Mutating a nanobody against a Shewanella colwelliana DUF3081 protein

The target was the DUF3081 domain-containing protein of Shewanella colwelliana: METQIKFTKALLAYSRVTHCGEKTARGYQFNDVEVWADFDGYTCYMQSGGVTLTLLFHGKFLLEYDSRDKLKRFIRQLDKLAH

The starting nanobody, numbered sequentially along its chain, was: QVQLVESGGGLAQAGGSLRLSCAASGRTFSLNIMAWFRQPPGKEREFVAAGNRRSGRAYYADSVKGRFTISRDNAKNTVYLQMNSLKPEDTAVYYCAAARLAFEIPLGRGTYWGQGTQVTVSS

Folding the sequences together gives this model.
């Protein structure tokens, strides 16, 4: 399931939220997807529906989720945001 | 309006050292991330090292950790890559990149690139 997430697609979705979303205290929000990054942009975060995706800019990522249904929903949101 | 010029490449023996320089010119004040990438023969370009000019925070690919060090001279608007304990696998064209944030580099947005400098490491 994690292998369905492509690093470049996730970064494109991140970029979409920063362009289309509204600023929050730590990042940007578009619909129910929030994104933020550390000061340097080495580590980016995307969170929606109890799922957190952590992106390291050199190609690794980590997922935190508590159900398969939530993860499937999150992946569909990523695909929609990235096209 | 931004130019990056790499220098310091050349031929080295395995176990040797080289120091690469990347001099930046133009409107660079918002470009806090300076990074090195390399393209080995017949392979895709890969990340080597990145540094933030303001925070000093540095990030390295696993393959170069402990051997390569990124540093900067902000007065000269220049970033350096000190390459120690060179291996034949380090043979590549080395590129300097600059961006506002590190993740912009793989996205190809607001990123400036130099022309590259060849590093060749023989056994």
């Amino acid at each position: 399931m994690e292998t369905q997430i492509k690093f470049t697609k996730a970064l494109l979705a991140y970029s979409r939220v920063t362009h289309c979303g509204e600023k929050t205290a730590r990042g940007y929000q578009f619909n129910d997807v929030e994104v933020w990054a550390d000061f340097d942009g080495y580590t980016c975060y995307m969170q929606s529906g109890g799922v957190t995706l952590t992106l390291l800019f050199h190609g690794k990522f980590l997922l935190e989720y508590d159900s398969r249904d939530k993860l499937k929903r999150f992946i569909r949101q990523l695909d929609k945001l990235a096209h | 309006q931004v130019q990056l010029v790499e220098s310091g490449g050349g031929l080295a023996q395995a176990g040797g050292s080289l120091r690469l320089s990347c001099a930046a010119s133009g409107r660079t004040f918002s470009l806090n991330i300076m990074a090195w990438f390399r393209q080995p023969p017949g392979k895709e370009r890969e990340f080597v090292a990145a540094g933030n000019r303001r925070s000093g925070r540095a990030y390295y690919a696993d393959s170069v950790k402990g051997r390569f060090t990124i540093s900067r001279d902000n007065a000269k608007n220049t970033v350096y890559l000190q390459m120690n304990s060179l291996k034949p696998e380090d043979t590549a064209v080395y590129y300097c990149a600059a961006a506002r944030l590190a993740f912009e580099i793989p996205l190809g947005r607001g990123t400036y690139w130099g022309q590259g400098t060849q590093v060749t490491v023989s056994s």

Every structure and binding outcome here was predicted by computation, and none was measured.

1. The first variant was R57F+L107R. Binder Arg57, in CDR2, formed salt bridges with target Asp38 and Asp40 and lay against Tyr42, while CDR3 Leu107 rested on the target's helical Leu11 and Leu12. The predicted effect on binding was negative. No reliable complex emerged. Losing the charge pairs or placing a charge beside two leucines could have been responsible.

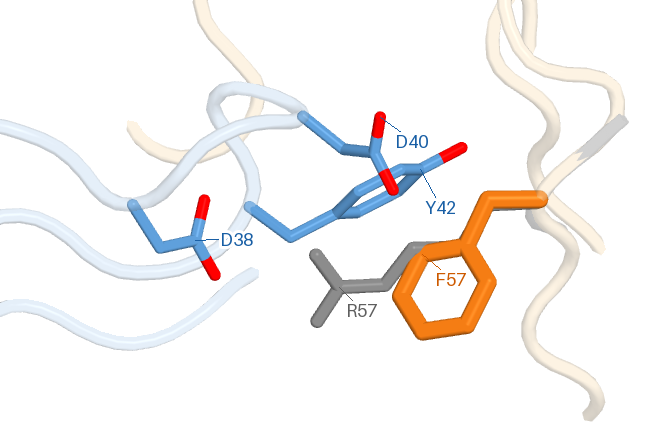
R57F is shown with target Asp38, Asp40 and Tyr42, with the old side chain in gray, the new one in orange and target residues in blue, as in all close-ups. Only one of the repeated predictions is pictured each time, with dashes for its possible hydrogen bonds; some don't hold up in repeat predictions, and the text doesn't count them.

2. G51N added a side chain to a CDR2 glycine whose backbone hydrogen-bonded to target Tyr42. The variant's computed affinity decreased. Its placement on the target was uncertain, so any cause is conjecture, but asparagine's short polar side chain may have disturbed the local backbone.

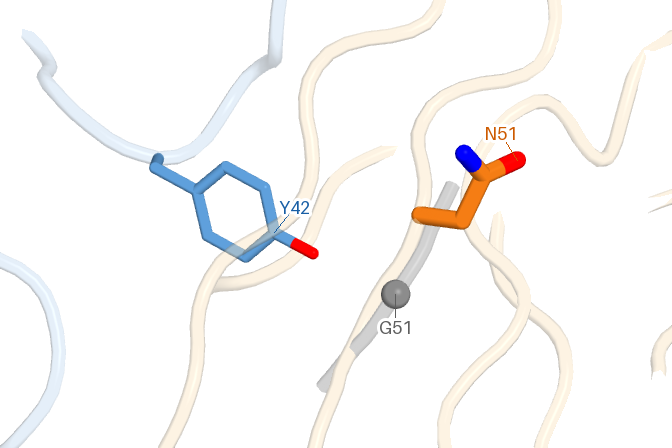
G51N is shown with target Tyr42.

3. A50H replaced the neighboring alanine, which packed against target Tyr42 and made a backbone hydrogen bond to it. The variant was expected to associate less readily than the parent. It could not be positioned with confidence. An imidazole ring may have been too bulky so near the tyrosine.

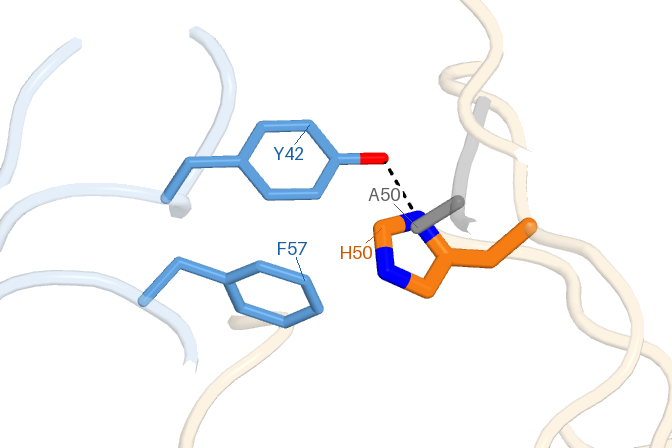
A50H is shown with target Tyr42 and Phe57.

4. E104D shortened a CDR3 glutamate that had no lasting contact with the target. According to the prediction, the variant bound better, and it became the parent. Asp104 made no steady contact either. Binder Ala50 reached target Phe57 but lost its hydrogen bond to Tyr42, and binder Ile33 left target Asp40. These shifts did not clearly explain the gain, which may have come through the shape of CDR3.

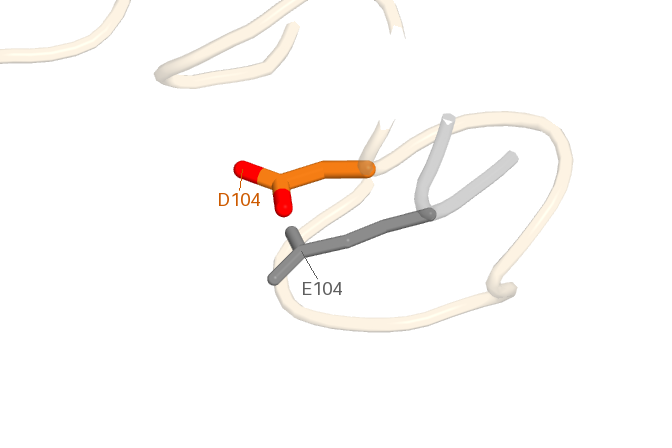
E104D is shown, with no target residue near enough to draw.

5. I105V removed one carbon from the next CDR3 residue, which also lacked a steady target contact. The modelled effect on binding was strongly negative. No dependable binding geometry was found, and the contacts offered no explanation. Isoleucine may have helped support the loop in this parent.

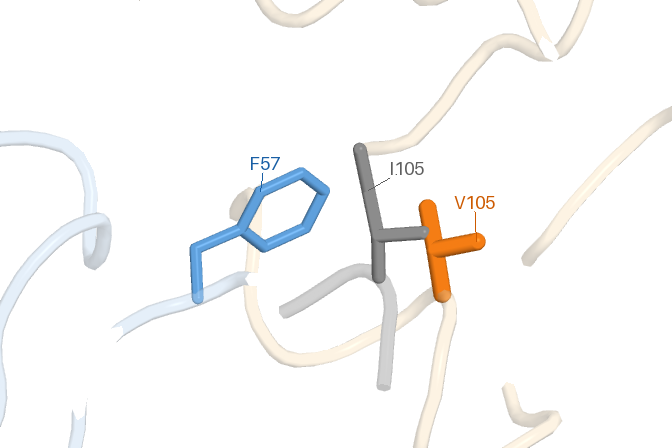
I105V is shown with target Phe57.

6. R57A truncated the binder arginine that paired with target Asp38 and Asp40, packed against Tyr42 and made a backbone hydrogen bond to it. Predicted affinity decreased, and the complex was poorly defined. Alanine cannot form salt bridges, which suggested that this particular parent relied on them.

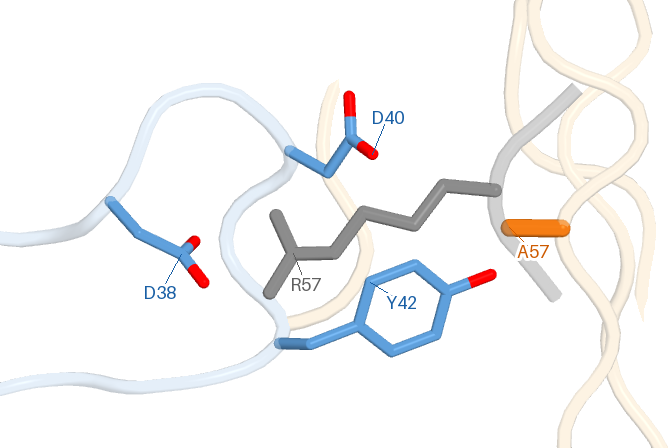
R57A is shown with target Asp38, Asp40 and Tyr42.

7. R57T put a small polar residue in place of the same arginine, with its salt bridges and Tyr42 contacts. The variant was computed to associate less readily than the parent. Again no trustworthy pose resulted. A hydroxyl group apparently could not stand in for the long, charged side chain in this setting.

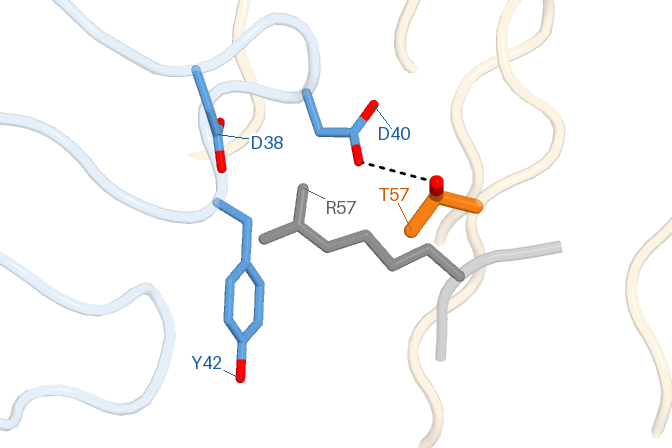
R57T is shown with target Asp38, Asp40 and Tyr42.

8. G51Q+Y59I changed two CDR2 residues. In the parent, Gly51 only grazed target Tyr42, while Tyr59 packed against it. The prediction had this variant binding better, and both mutations were carried forward. Gln51 still only brushed Tyr42, but Ile59 touched both Tyr42 and target Phe57, a contact that binder Ala50 gave up. Binder Ile33 regained target Asp40, and Leu107 reached target Ser15. Broader hydrophobic packing may have helped, though neither mutation could be credited alone. Position 51 evidently had room for a side chain.

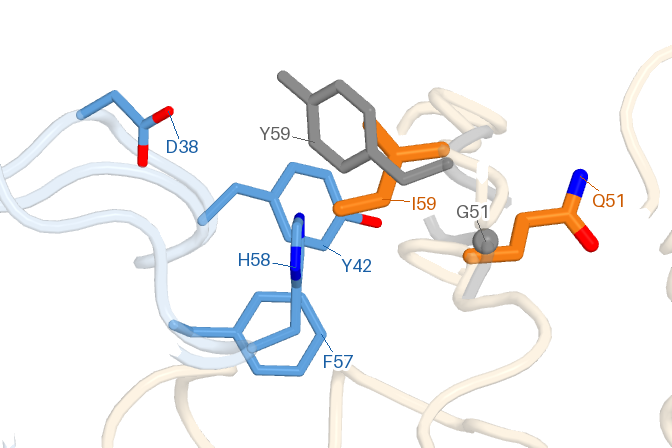
G51Q+Y59I is shown with target Asp38, Tyr42, Phe57 and His58.

9. I105V was tried on the new parent, where Ile105 still made no steady target contact. Its predicted effect on binding was strongly negative. The pose was once more unreliable, so the two CDR2 mutations had not made valine acceptable.

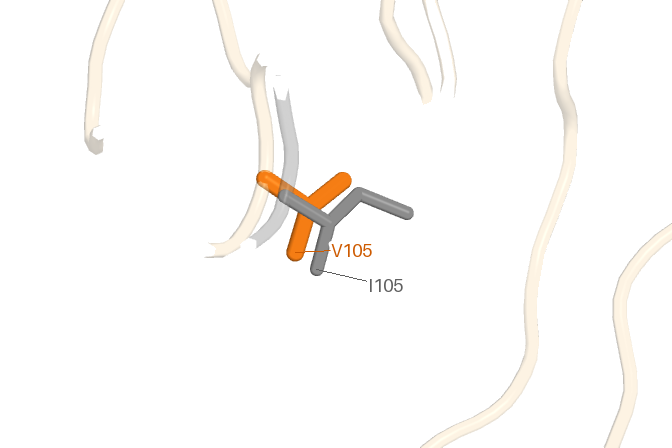
I105V is shown, with no target residue within drawing range.

10. R57A+I59Y+P106L altered both loops. Binder Arg57 held its salt bridges and Tyr42 contacts, Ile59 touched target Tyr42 and Phe57, and CDR3 Pro106 lay against target Phe7, Leu11 and Phe57. Modelled affinity decreased sharply. Tyr59 and Leu106 kept their predecessors' partners, but Ala57 only skimmed Asp40 and Tyr42. Binder Ile33, Phe47 and Ala102 lost target Asp40, His58 and Gly41, respectively. The salt bridges seemed to have gone without compensation, although no one mutation could be blamed.

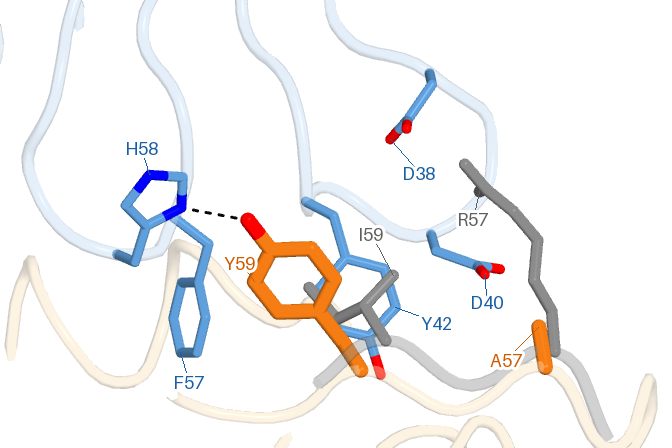
R57A and I59Y are shown with target Asp38, Asp40, Tyr42, Phe57 and His58.

11. R57A+I105V+P106L replaced the same salt-bridging arginine and hydrophobically packed proline, along with Ile105, which had no steady partner. The variant was predicted to associate more readily and became the parent. Ala57 packed against target Asp40 and kept the backbone hydrogen bond to Tyr42. Val105 touched target Phe57, while Leu106 retained proline's partners. Binder Ala50 regained its bond to Tyr42, Asn52 shifted its hydrogen bond to the backbone of target Asp40, and Ser55 met target Phe39, although Ile33 and Phe47 lost Asp40 and His58. Two mutations that had been unfavorable singly thus worked in combination, perhaps because the loops settled differently once proline's constraint and arginine's bulk were gone.

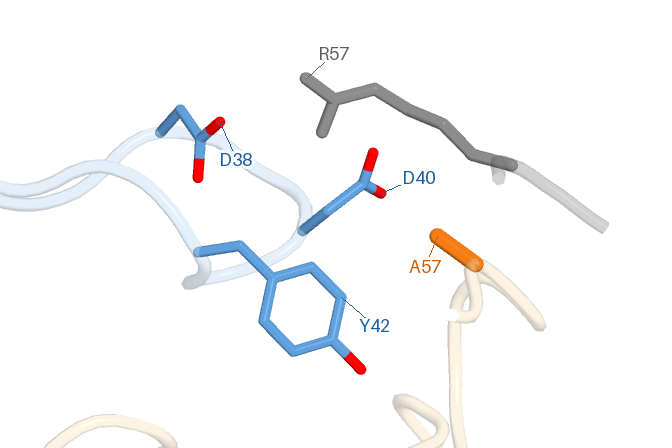
R57A is shown with target Asp38, Asp40 and Tyr42.

12. Q51G+A57R restored two starting residues. Binder Gln51 and Ala57 each made a backbone hydrogen bond to target Tyr42, and Ala57 also touched Asp40. According to the prediction, the variant bound far worse. Arg57 recovered both salt bridges, binder Asp62 paired with target Lys60, and binder Phe47 regained His58, but Gly51 scarcely reached Tyr42. In CDR3, Arg100, Leu101 and Phe103 lost target Tyr28, Thr18 and Tyr14, respectively. The extra charge pairs apparently did not make up for a less well seated CDR3, whichever reversion was responsible.

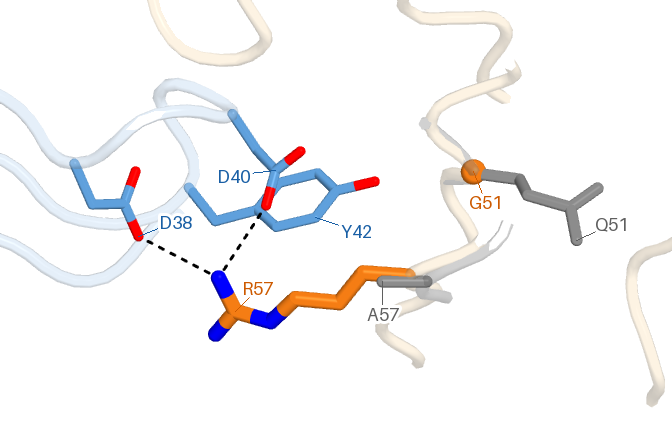
Q51G+A57R is shown with target Asp38, Asp40 and Tyr42, the old binder being laid onto the new pose.

13. L107I moved the branch point of the CDR3 leucine resting on target Leu11 and Leu12. The computed effect on binding was neutral, and the parent was kept. Ile107 held Leu11 but not Leu12, suggesting that this hydrophobic patch tolerated some change of shape.

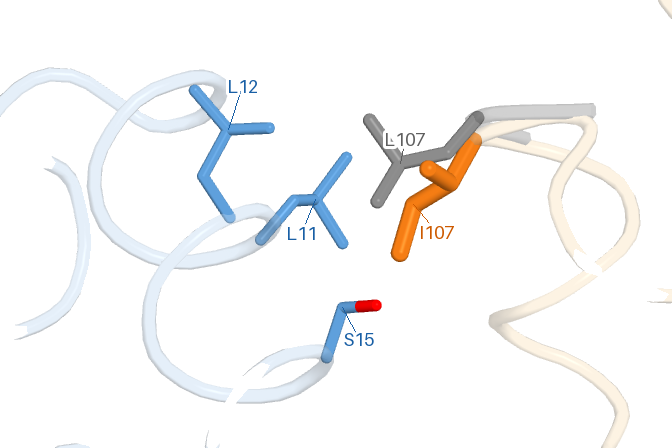
L107I is shown with target Leu11, Leu12 and Ser15.

14. S55Y+I59V+V105L resized three binder residues. CDR2 Ser55 touched target Phe39 and hydrogen-bonded to Asp40, Ile59 packed against Tyr42 and Phe57, and Val105 touched Phe57. The variant's expected affinity decreased. Tyr55 kept Phe39 but lost the hydrogen bond, Val59 added target His58, and Leu105 hardly reached Phe57. Binder Ala102 also left target Gly41. The missing bond or poorer fit at 105 may have outweighed the added contact.

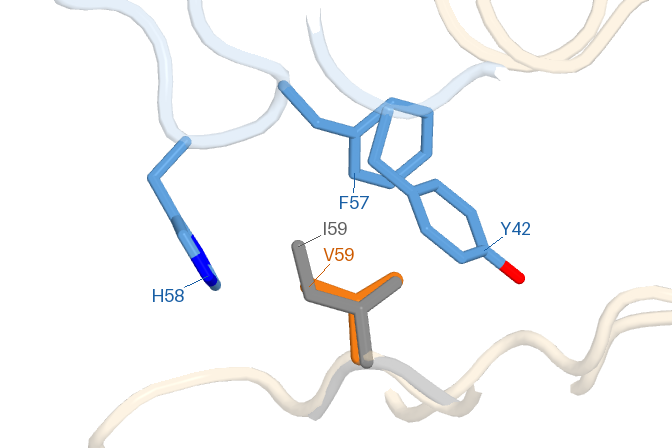
I59V is shown with target Tyr42, Phe57 and His58.

15. A50V+D104L introduced two hydrophobic side chains. Binder Ala50 made a backbone hydrogen bond to target Tyr42, and Asp104 lightly touched target Ser15 and His19. The variant was modelled to associate far less readily. Val50 packed against Tyr42 and Phe57 but lost the bond, and Leu104 found no steady partner. Binder Asn52 gained packing with Tyr42, whereas Arg100, Leu101 and Ala102 lost target Tyr28, Thr18 and Gly41. Crowding at 50, as suspected with histidine, or removal of the acid at 104 may have displaced CDR3.

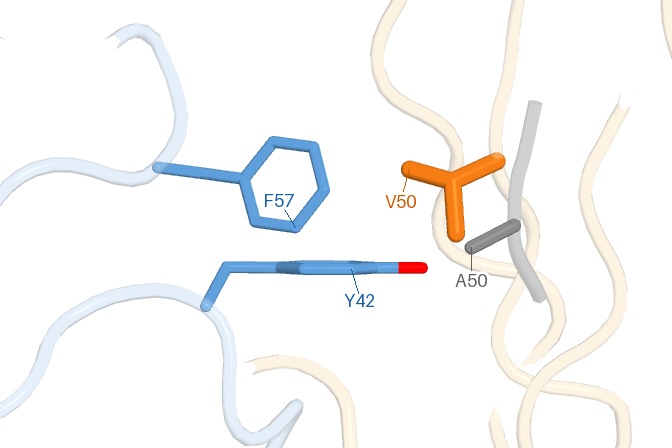
A50V is shown with target Tyr42 and Phe57.

16. I59Y returned tyrosine to the CDR2 position where isoleucine packed against target Tyr42 and Phe57. According to the prediction, the variant bound better, and it replaced the parent. Tyr59 kept both contacts, packed against target His58, and hydrogen-bonded to its side chain and backbone. A ring bearing a hydroxyl probably suited this aromatic, partly polar site once the loops had been remodeled, even though binder Arg109 now lay near the like charge of target Arg16. The variant differed from the tenth only by Val105, which showed how much that residue mattered in this background.

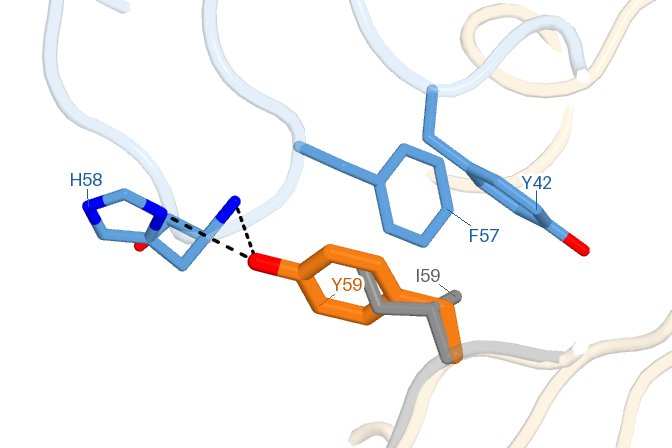
I59Y is shown with target Tyr42, Phe57 and His58.

That last variant was the best overall. It carried G51Q+R57A+E104D+I105V+P106L and was predicted to bind far better than the starting nanobody, with a confidently modelled interface.

Its sequence was: QVQLVESGGGLAQAGGSLRLSCAASGRTFSLNIMAWFRQPPGKEREFVAAQNRRSGAAYYADSVKGRFTISRDNAKNTVYLQMNSLKPEDTAVYYCAAARLAFDVLLGRGTYWGQGTQVTVSS

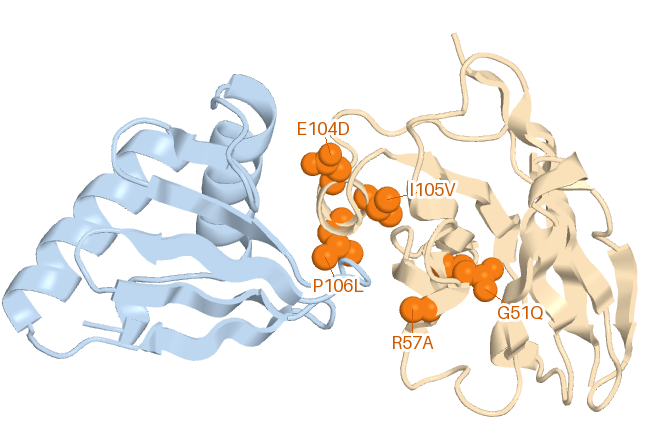
The final complex is shown with the target in pale blue, the binder in pale orange and side chains that differ from the start as orange spheres.

The predictions favored a binder that covered the target's loop aromatics, Tyr42 and Phe57, together with the hydrophobic face of its helix. In CDR3, Phe103 was central, touching target Leu11, Tyr14, Tyr42, Thr43, Cys44, Leu55, Leu56 and Phe57, although it was never mutated. Aliphatic residues at binder 106 and 107 covered target Phe7, Phe57, Leu11 and Leu12, with isoleucine acceptable at 107. At the edge, binder Arg100 and Arg109 hydrogen-bonded to target Tyr28 and Ser15.

In CDR2, the predictions favored small residues at 50 and 57, whose backbones bonded to target Tyr42, polar Asn52 and Ser55 for target Asp40, and tyrosine at 59 for target His58. Gln51 and Asp104 belonged to the preferred combination, though their contacts did little to explain why.

Variants with a larger residue at 50, asparagine at 51, tyrosine at 55, leucine at 104 or arginine at 107 were disfavored, mostly alongside other mutations. Above all, the models favored keeping Ala57, Val105 and Leu106 together. Introducing Ala57 or Val105 alone lowered predicted binding, and the salt bridges to target Asp38 and Asp40 became dispensable only when CDR3 changed with them.